User: The target is an ABM domain-containing protein: MHSLINVIAYITAKPGHETIVERALKVAEQAVQAEAGCQSYVLTQDIQQPRRYVMLECWSSQDALDTHMQQPPFKTLLAEIDGLAELEVVVTKTLAE
The starting binder is an antibody Fv: VH: QVQLQESGPGLVKPSETLSLTCTVSGFDIKSHNWHWVRQAPGKGLEWLGVILSSGFAMYNTPFTSRLTISVDTSKNQFSLKLSSVTAADTAVYYCARIEGGYFAHWGQGTLVTVSS VL: EIVLTQSPDFQSVTPKEKVTITCRASQSIDDKLHWYQQKPDQSPKLLIKHASELVSGIPSRFSGSGSGTDFTLTINSLEAEDAATYYCQQSFELPITFGQGTKLEIK

In silico complex, binder last:
């Protein structure tokens, strides 16, 4: 049984591009729900930094995450936000006893 | 004003590794993503890949096994390595930056010839 | 991957005439289509962004139109300096792709 894979994706829109970036992220949020191995994929916004968005993700395996990163929803998102936002991705596994 | 300049050897032998560096001036490399595009003589433009300042990279499918793009934020540079080159890799190589989907800034381009 | 097909591949044109270059995408790409001019031994130069937005500093004889799958670059009164190769580029999804190019010559 493989451990679940968590992803914390930080997307910080550049000033003046917030609406475009947020819309692109919402489109990705909807499209990714149907992907194999997607356990959760939830768009959130930093309460104290409104231009900073955080996608909270959970995938059934590393293979599922790797496949997601080759699928159109992610490729479309990256193409649309390039130059309009900064993206940082942190991949974690849940710590257990 | 943002300026991009490619540098590296203009001649590479078959089966060896093509290595290029793009120096970014007038702007901090950390705040944008950086692309490599090439153009074989008499041919069209071909996108190779992109790197984020965090080090995450995406490559065009034909290059995934041979291409590595890296960033050195301390030197304000990003680099391309293409292994196992053949004559088909002879091209002008451009570094570039996208703004809102379009390439607003290009390097001047550097010709790399793959020949014995 | 999204294929962009330009037409024509080559055109010889008389100065002062109107030139039309088309770009057809293999799927809808909304307005995420951009046009470049490239002269020999030079980097590509951006002309039109987002299908129809003229870039600052580009002469008003250049215009772009279209959305979805069919896009057009128009040069409304061709000048000798417009002899170049023209490329369309999509930014709808990775990989970034370009049309094969349209070469214009002046007669």
């Amino acid at each position: 049984m493989h451990s679940l894979i968590n992803v914390i994706a930080y997307i910080t829109a550049k000033p003046g591009h917030e609406t475009i970036v947020e819309r692109a992220l919402k489109v990705a949020e909807q499209a990714v729900q149907a992907e194999a191995g997607c356990q959760s994929y939830v768009l959130t916004q930093d309460i104290q930094q409104p231009r900073r968005y955080v996608m909270l993700e959970c995938w059934s395996s590393q293979d599922a995450l790797d496949t997601h990163m080759q699928q159109p929803p992610f490729k479309t998102l990256l193409a649309e936000i390039d130059g309009l936002a900064e993206l940082e991705v942190v991949v974690t596994k849940t710590l257990a006893e | 004003q943002v300026q991009l300049q490619e540098s590296g050897p203009g001649l590479v032998k078959p089966s060896e590794t093509l290595s290029l560096t793009c120096t970014v001036s007038g702007f901090d490399i950390k705040s944008h993503n950086w692309h490599w595009v090439r153009q074989a003589p008499g041919k069209g433009l071909e996108w190779l890949g992109v790197i984020l300042s965090s080090g995450f990279a995406m490559y065009n499918t034909p290059f995934t096994s041979r291409l590595t793009i890296s960033v050195d934020t301390s030197k304000n540079q990003f680099s391309l390595k293409l292994s196992s080159v053949t004559a088909a890799d002879t091209a002008v190589y451009y570094c570039a930056r996208i703004e809102g989907g379009y390439f607003a800034h290009w390097g001047q381009g550097t010709l790399v010839t793959v020949s014995s | 991957e999204i294929v962009l097909t330009q037409s024509p591949d080559f055109q010889s044109v008389t100065p002062k005439e109107k030139v039309t270059i088309t770009c057809r995408a293999s799927q809808s790409i909304d307005d995420k289509l951009h046009w470049y001019q490239q002269k020999p031994d030079q980097s590509p130069k951006l002309l039109i962004k987002h299908a129809s937005e003229l870039v600052s500093g580009i002469p008003s004889r250049f215009s772009g139109s279209g959305s979805g799958t069919d896009f057009t670059l128009t040069i409304n009164s061709l000048e000798a300096e417009d002899a170049a190769t023209y490329y369309c580029q999509q930014s709808f999804e990775l990989p970034i792709t370009f049309g094969q190019g349209t070469k214009l010559e002046i007669k």
Where does it sit on the target?

Advisor: It covers a helical stretch, the loop holding target D82, and the following strand. All structures and binding effects here are predictions from computer-modelled interfaces, not measurements. Numbering is sequential along each chain, not an antibody scheme.

Heavy N33 and H35 hydrogen-bond to target D82, and heavy I98 rests against it. Heavy S31 and H32 reach target K14, while CDR-H2 meets target M69, F74, K75 and L87. Light K32 forms a salt bridge with target E80, and CDR-L3 lies along the helix.

User: Do light S91L and E93N together make this a weaker binder?

Advisor: Yes, it is predicted to be far weaker. In CDR-L3, light S91 grazes target A79 and E80, and light E93 lies against target T76. The variant has no reliable pose. Leucine may crowd the helix, but the mutations cannot be judged separately, and neither is kept.

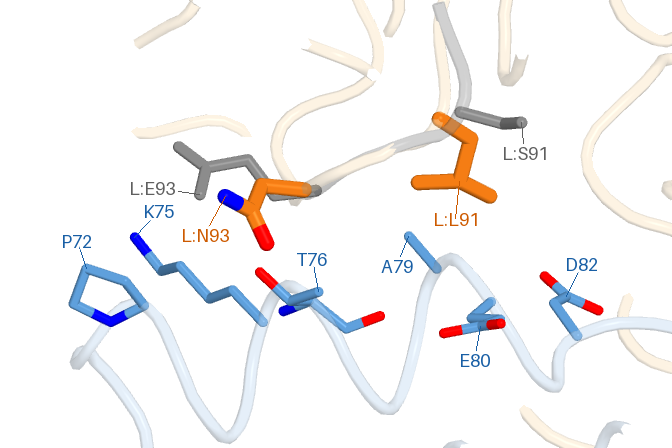
Light S91L and E93N, overlaid on the earlier pose near target T76, A79 and E80, with old side chains gray, new ones orange and target residues blue. Only one of the repeated predictions is pictured each time, with dashes for its possible hydrogen bonds; only those that persist from model to model count as bonds in the text.

User: Is it correct to say that heavy V50W outperforms the starting design?

Advisor: No, it is predicted to underperform badly. Heavy V50 in CDR-H2 only brushes target D82, and with tryptophan the binder cannot be placed with confidence. There is probably too little room for so large a ring.

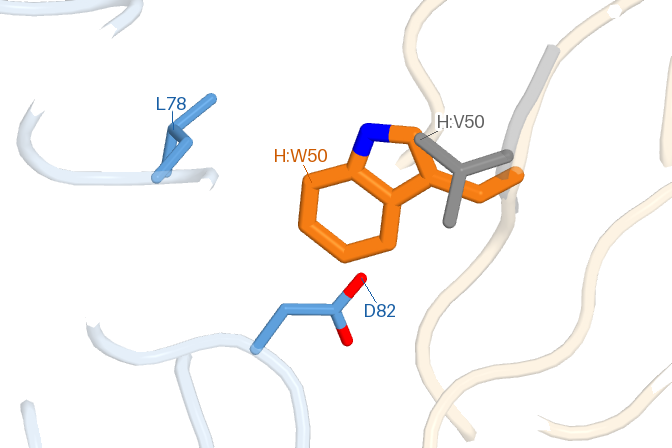
Heavy V50W beside target L78 and D82.

User: Evaluate the effect of heavy H35F on affinity.

Advisor: Predicted affinity drops sharply. Heavy H35 in CDR-H1 hydrogen-bonds to target D82, and the variant finds no dependable pose. Phenylalanine keeps a ring but has no polar atoms, so it likely deprives the carboxylate of a partner.

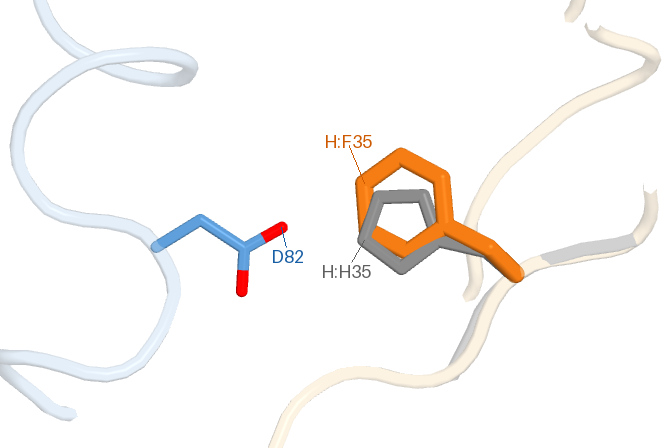
Heavy H35F, overlaid on the earlier pose beside target D82.

User: Does heavy N33I help or hurt?

Advisor: Neither: predicted binding is about the same, so the starting design stays. Heavy N33 in CDR-H1 touches and hydrogen-bonds to target D82. Isoleucine gives up the bond but lies against both target D82 and L78, and the added nonpolar contact may offset the loss.

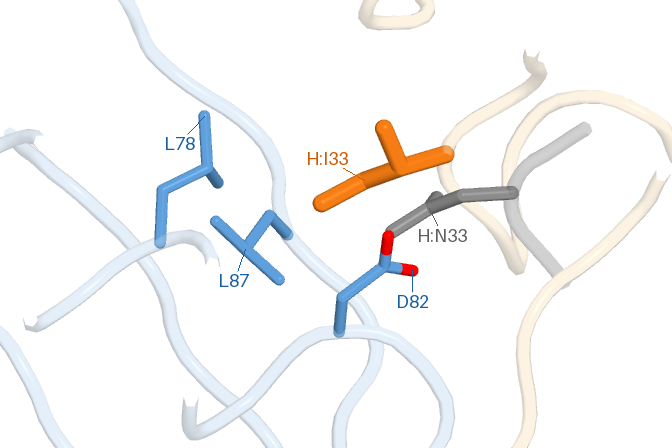
Heavy N33I among target L78, D82 and L87.

User: Does heavy S31G weaken binding?

Advisor: No, predicted binding is stronger, and this becomes the best design so far. Heavy S31 in CDR-H1 has a backbone hydrogen bond to target K14, whereas glycine just skims target E86.

The gains appear in CDR-H2: heavy S53 and S54 both hydrogen-bond to the backbone of target L87, and S54 also nestles against that residue. Heavy L52 loses contact with target L87, as does heavy F56 with target F74. Glycine may let the binder settle differently against the strand.

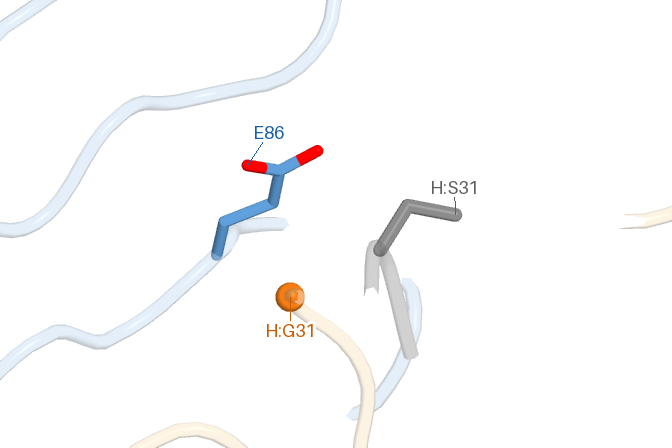
Heavy S31G near target E86, with the old binder overlaid on the new pose.

User: Does adding heavy E99R outperform that design?

Advisor: No, it underperforms in the prediction. Either side chain at this CDR-H3 position makes only glancing contact with target D82 and G83. Elsewhere, heavy M58 gains contact with target F74, but light K32 loses its salt bridge to target E80, which may be the greater cost.

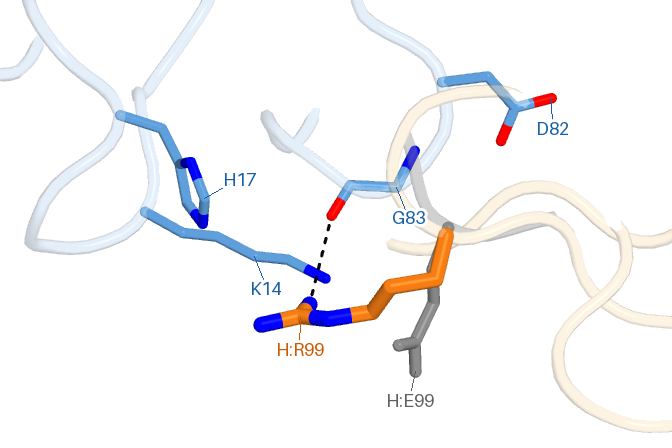
Heavy E99R with target K14, H17, D82 and G83.

User: How do heavy S54F and light K32N together affect affinity?

Advisor: Computed affinity decreases. Heavy F54 still lies against target L87 and V89 but lacks the serine's backbone hydrogen bond to L87. In CDR-L1, light N32 gives up the salt bridge with target E80 and makes no lasting contact. Either loss could explain this step.

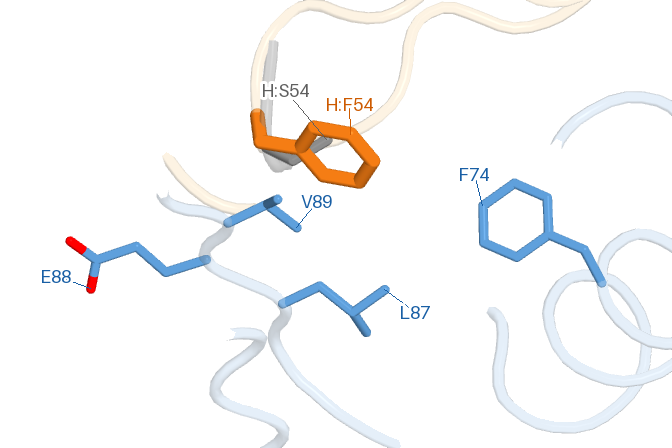
Heavy S54F near target F74, L87, E88 and V89.

User: Does heavy G101K help or hurt?

Advisor: It hurts predicted binding severely. Heavy G101 in CDR-H3 sits just within reach of target A79 and D82, and lysine leaves the pose uncertain. The loop probably passes too close to the target to accommodate a long side chain.

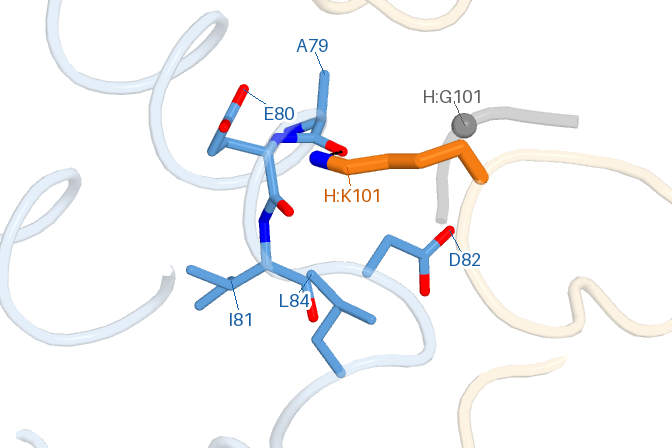
Heavy G101K beside target A79, E80 and D82.

User: Do heavy G31S and light K32D make the binder weaker?

Advisor: Yes, much weaker by prediction, with no trustworthy pose. This step undoes the favorable glycine near target E86 and replaces the lysine paired with target E80 by an acid. Charge repulsion plausibly adds to the cost of the reversion, though their shares are unknown.

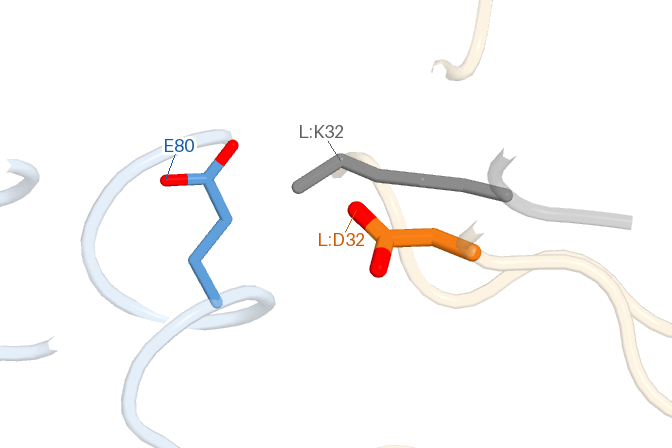
Light K32D beside target E80.

User: Is it correct that heavy G31Y outperforms the best design so far?

Advisor: No, its modelled binding is worse. Where glycine hardly meets target E86, tyrosine presses against target E86 and E88 and forms a backbone hydrogen bond with target L87. Heavy M58 also gains target F74, while heavy S54 stops packing against target L87. The contacts do not readily explain the decline, and glycine stays.

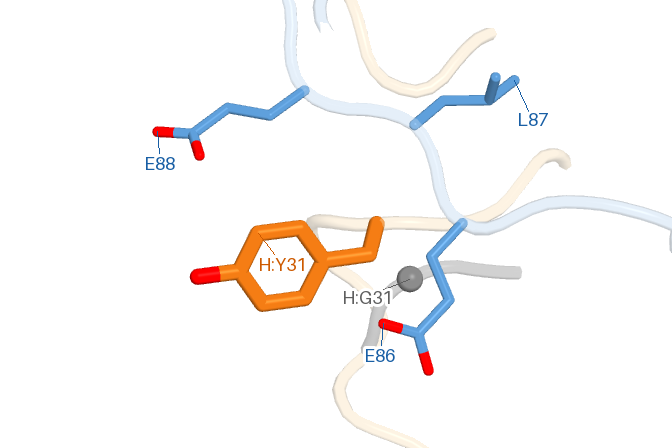
Heavy G31Y along target E86, L87 and E88.

User: Evaluate the effect of heavy M58K on affinity.

Advisor: Expected affinity falls steeply. Heavy M58 in CDR-H2 leans on target K75, and the variant has no well-defined pose. Lysine would bring a positive charge next to that target lysine and a largely nonpolar patch, probably a poor match for both.

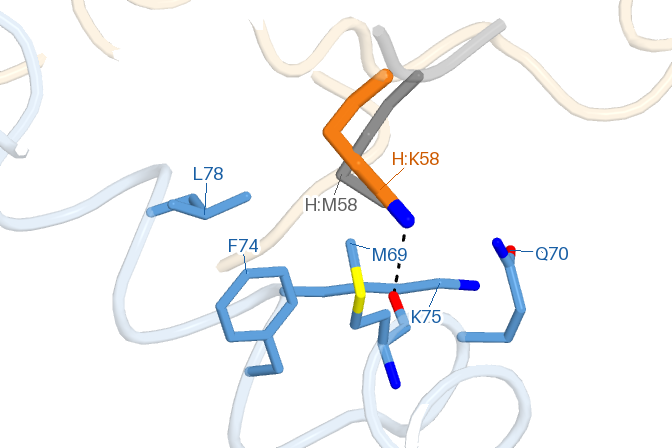
Heavy M58K among target M69, F74, K75 and L78.

User: Do heavy L52R and S54G help or hurt?

Advisor: They hurt greatly in the prediction. Heavy L52 rests on target L78, and heavy S54 contacts target V89 and bonds to the backbone of target L87. No convincing pose remains after the mutations. Arginine may bury a charge and glycine may loosen CDR-H2, but this step separates neither effect. The best design so far still carries only heavy S31G.

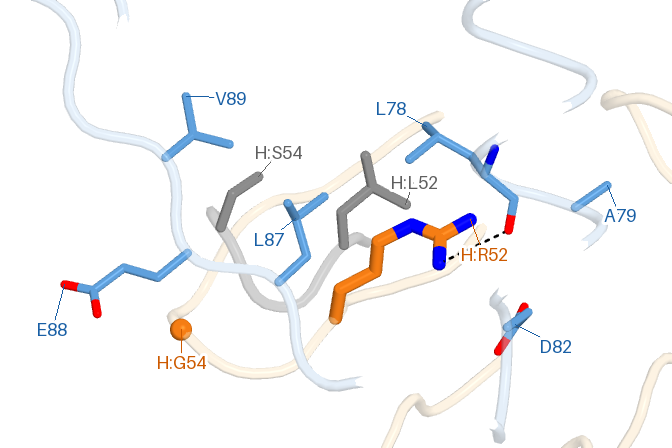
Heavy L52R and S54G near target L78, D82, L87 and V89.

User: Do heavy M58F and E99F weaken binding?

Advisor: No, they strengthen predicted binding, and both are carried forward. Heavy F58 trades methionine's contact with target K75 for target M69, F74 and L78, a nonpolar cluster suited to an aromatic ring. Heavy F99 settles on target G83 and L84, where glutamate only grazes target D82 and G83. Heavy F56 also picks up target V89. Better hydrophobic packing is the likely reason, though neither mutation can take the credit alone.

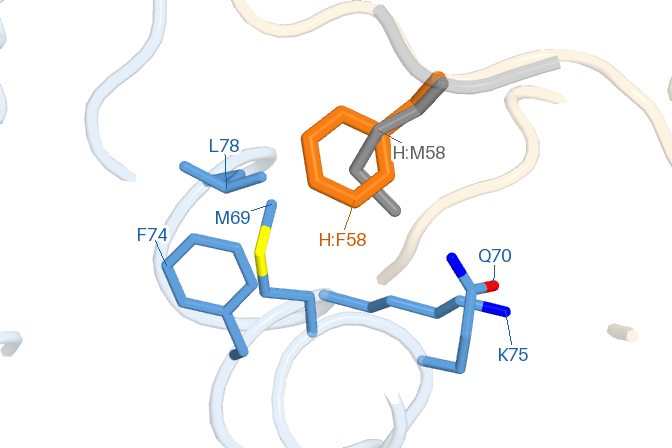
Heavy M58F with target M69, F74, K75 and L78.

User: Does heavy R97S outperform this new design?

Advisor: No, predicted performance is on par, and arginine stays. Heavy R97 in CDR-H3 lies near target K14, another positive charge, while serine makes no consistent target contact. That apparent repulsion seems to cost little.

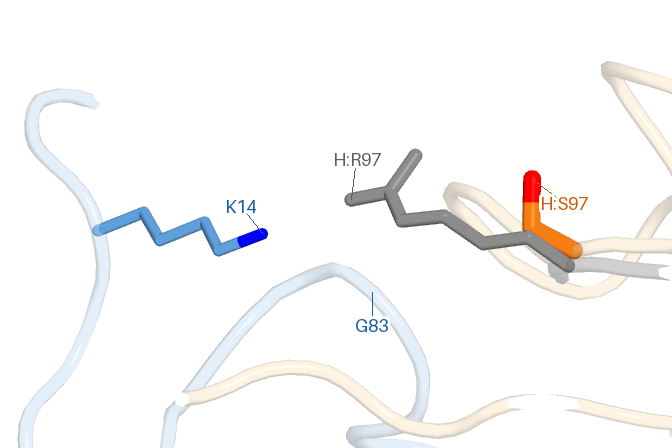
Heavy R97S near target K14 and G83.

User: What does heavy I98L do to affinity?

Advisor: Modelled affinity decreases greatly. Heavy I98 in CDR-H3 sits against target D82, and the leucine variant cannot be placed reliably. Since the two side chains match in size and are both nonpolar, the fit probably depends on isoleucine's branching close to the backbone.

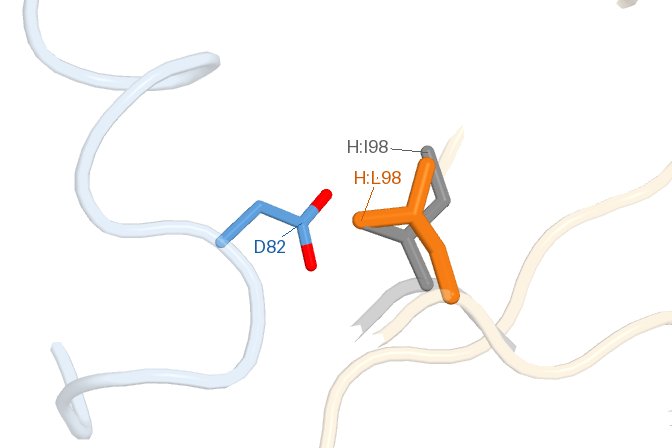
Heavy I98L beside target D82.

User: Does light S91N help or hurt?

Advisor: It hurts predicted binding badly. Serine lightly touches target A79 and E80, and asparagine adds a hydrogen bond to the backbone of A79. However, heavy G100 loses its backbone hydrogen bond with target D82. A larger residue here may displace CDR-H3, which would also fit the earlier step containing light S91L.

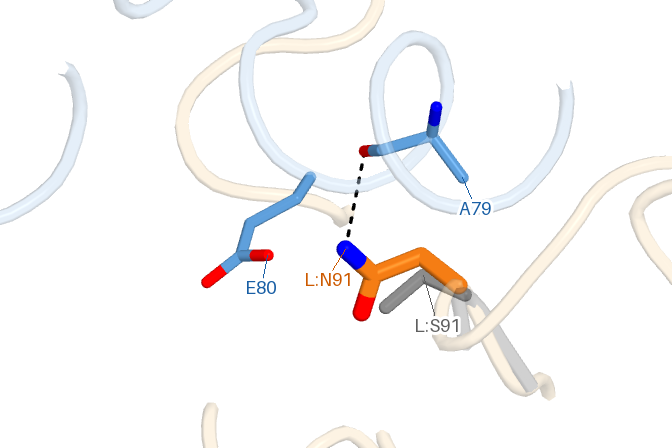
Light S91N beside target A79 and E80.

User: Does light E93Y make the binder weaker?

Advisor: Yes, it is expected to be weaker. In the best design so far, light E93 touches target K75 and hydrogen-bonds to target T76. Tyrosine lies against both without that bond, and neighboring light L94 loses its backbone hydrogen bond with target K75. The ring's packing apparently cannot replace these polar links.

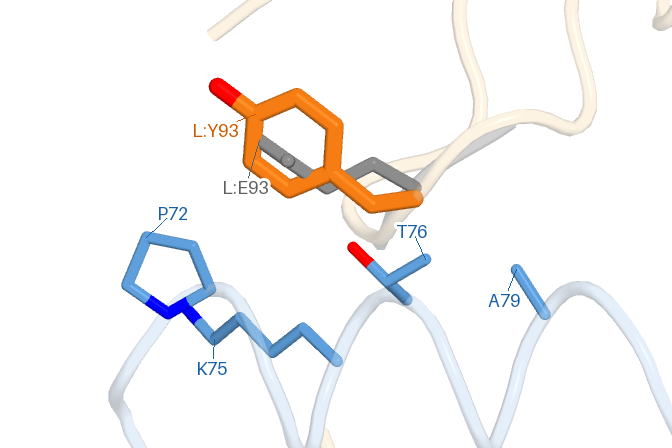
Light E93Y near target P72, K75, T76 and A79.

User: Is it correct to say that heavy H32D outperforms the best design so far?

Advisor: Yes, it is predicted to outperform it, and the mutation is kept. Heavy H32 in CDR-H1 hydrogen-bonds to target K14, and aspartate turns that contact into a salt bridge. A full negative charge is probably the better partner for the lysine.

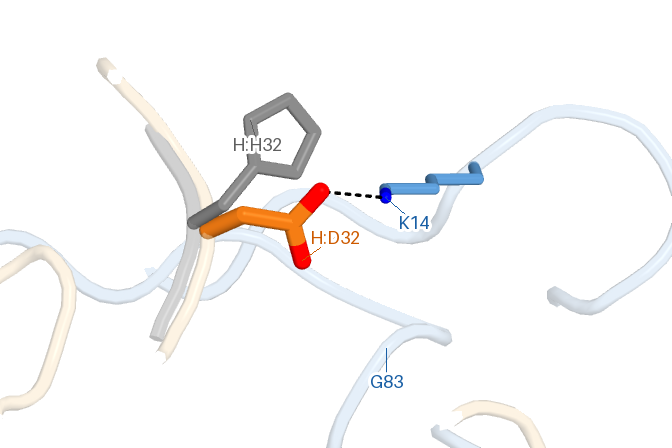
Heavy H32D beside target K14 and G83.

User: Which design comes out best overall?

Advisor: The one with heavy S31G, H32D, M58F and E99F and an unchanged light chain. It is predicted to bind far better than the start, with a confidently modelled interface.

Its sequence is: VH: QVQLQESGPGLVKPSETLSLTCTVSGFDIKGDNWHWVRQAPGKGLEWLGVILSSGFAFYNTPFTSRLTISVDTSKNQFSLKLSSVTAADTAVYYCARIFGGYFAHWGQGTLVTVSS VL: EIVLTQSPDFQSVTPKEKVTITCRASQSIDDKLHWYQQKPDQSPKLLIKHASELVSGIPSRFSGSGSGTDFTLTINSLEAEDAATYYCQQSFELPITFGQGTKLEIK

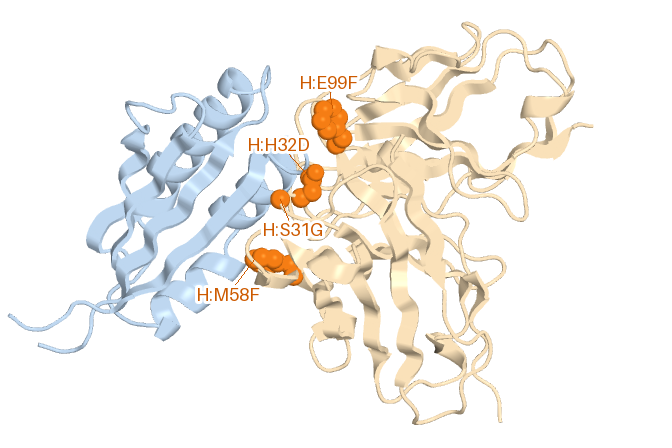
The final complex, with the target pale blue, the binder pale orange and side chains that differ from the start as orange spheres.

User: What does this target want from a binder?

Advisor: The predictions favor a close fit around target D82: hydrogen bonds from heavy H35 and the backbone of heavy G100, with isoleucine at heavy 98. Heavy 33 accepts either asparagine or isoleucine.

Around that center, they favor opposite charges, with heavy D32 facing target K14 and light K32 facing target E80. Nonpolar heavy L52, F56 and F58 cover target M69, F74, L78 and V89, and heavy F99 covers target G83 and L84, though the two new phenylalanines are supported only as a pair. Hydrogen bonds hold both flanks: heavy S53 and S54 on the strand, apparently helped by glycine at heavy 31, and light E93 and L94 on the helix.

The predictions argue against bulk at heavy 31, 50 and 101 or light 91, positive charge at heavy 58 or 99, and trading the hydrogen bonds of heavy H35 or light E93 for aromatic packing. A new contact seems worth little if it disturbs the backbone hydrogen bonds already in place.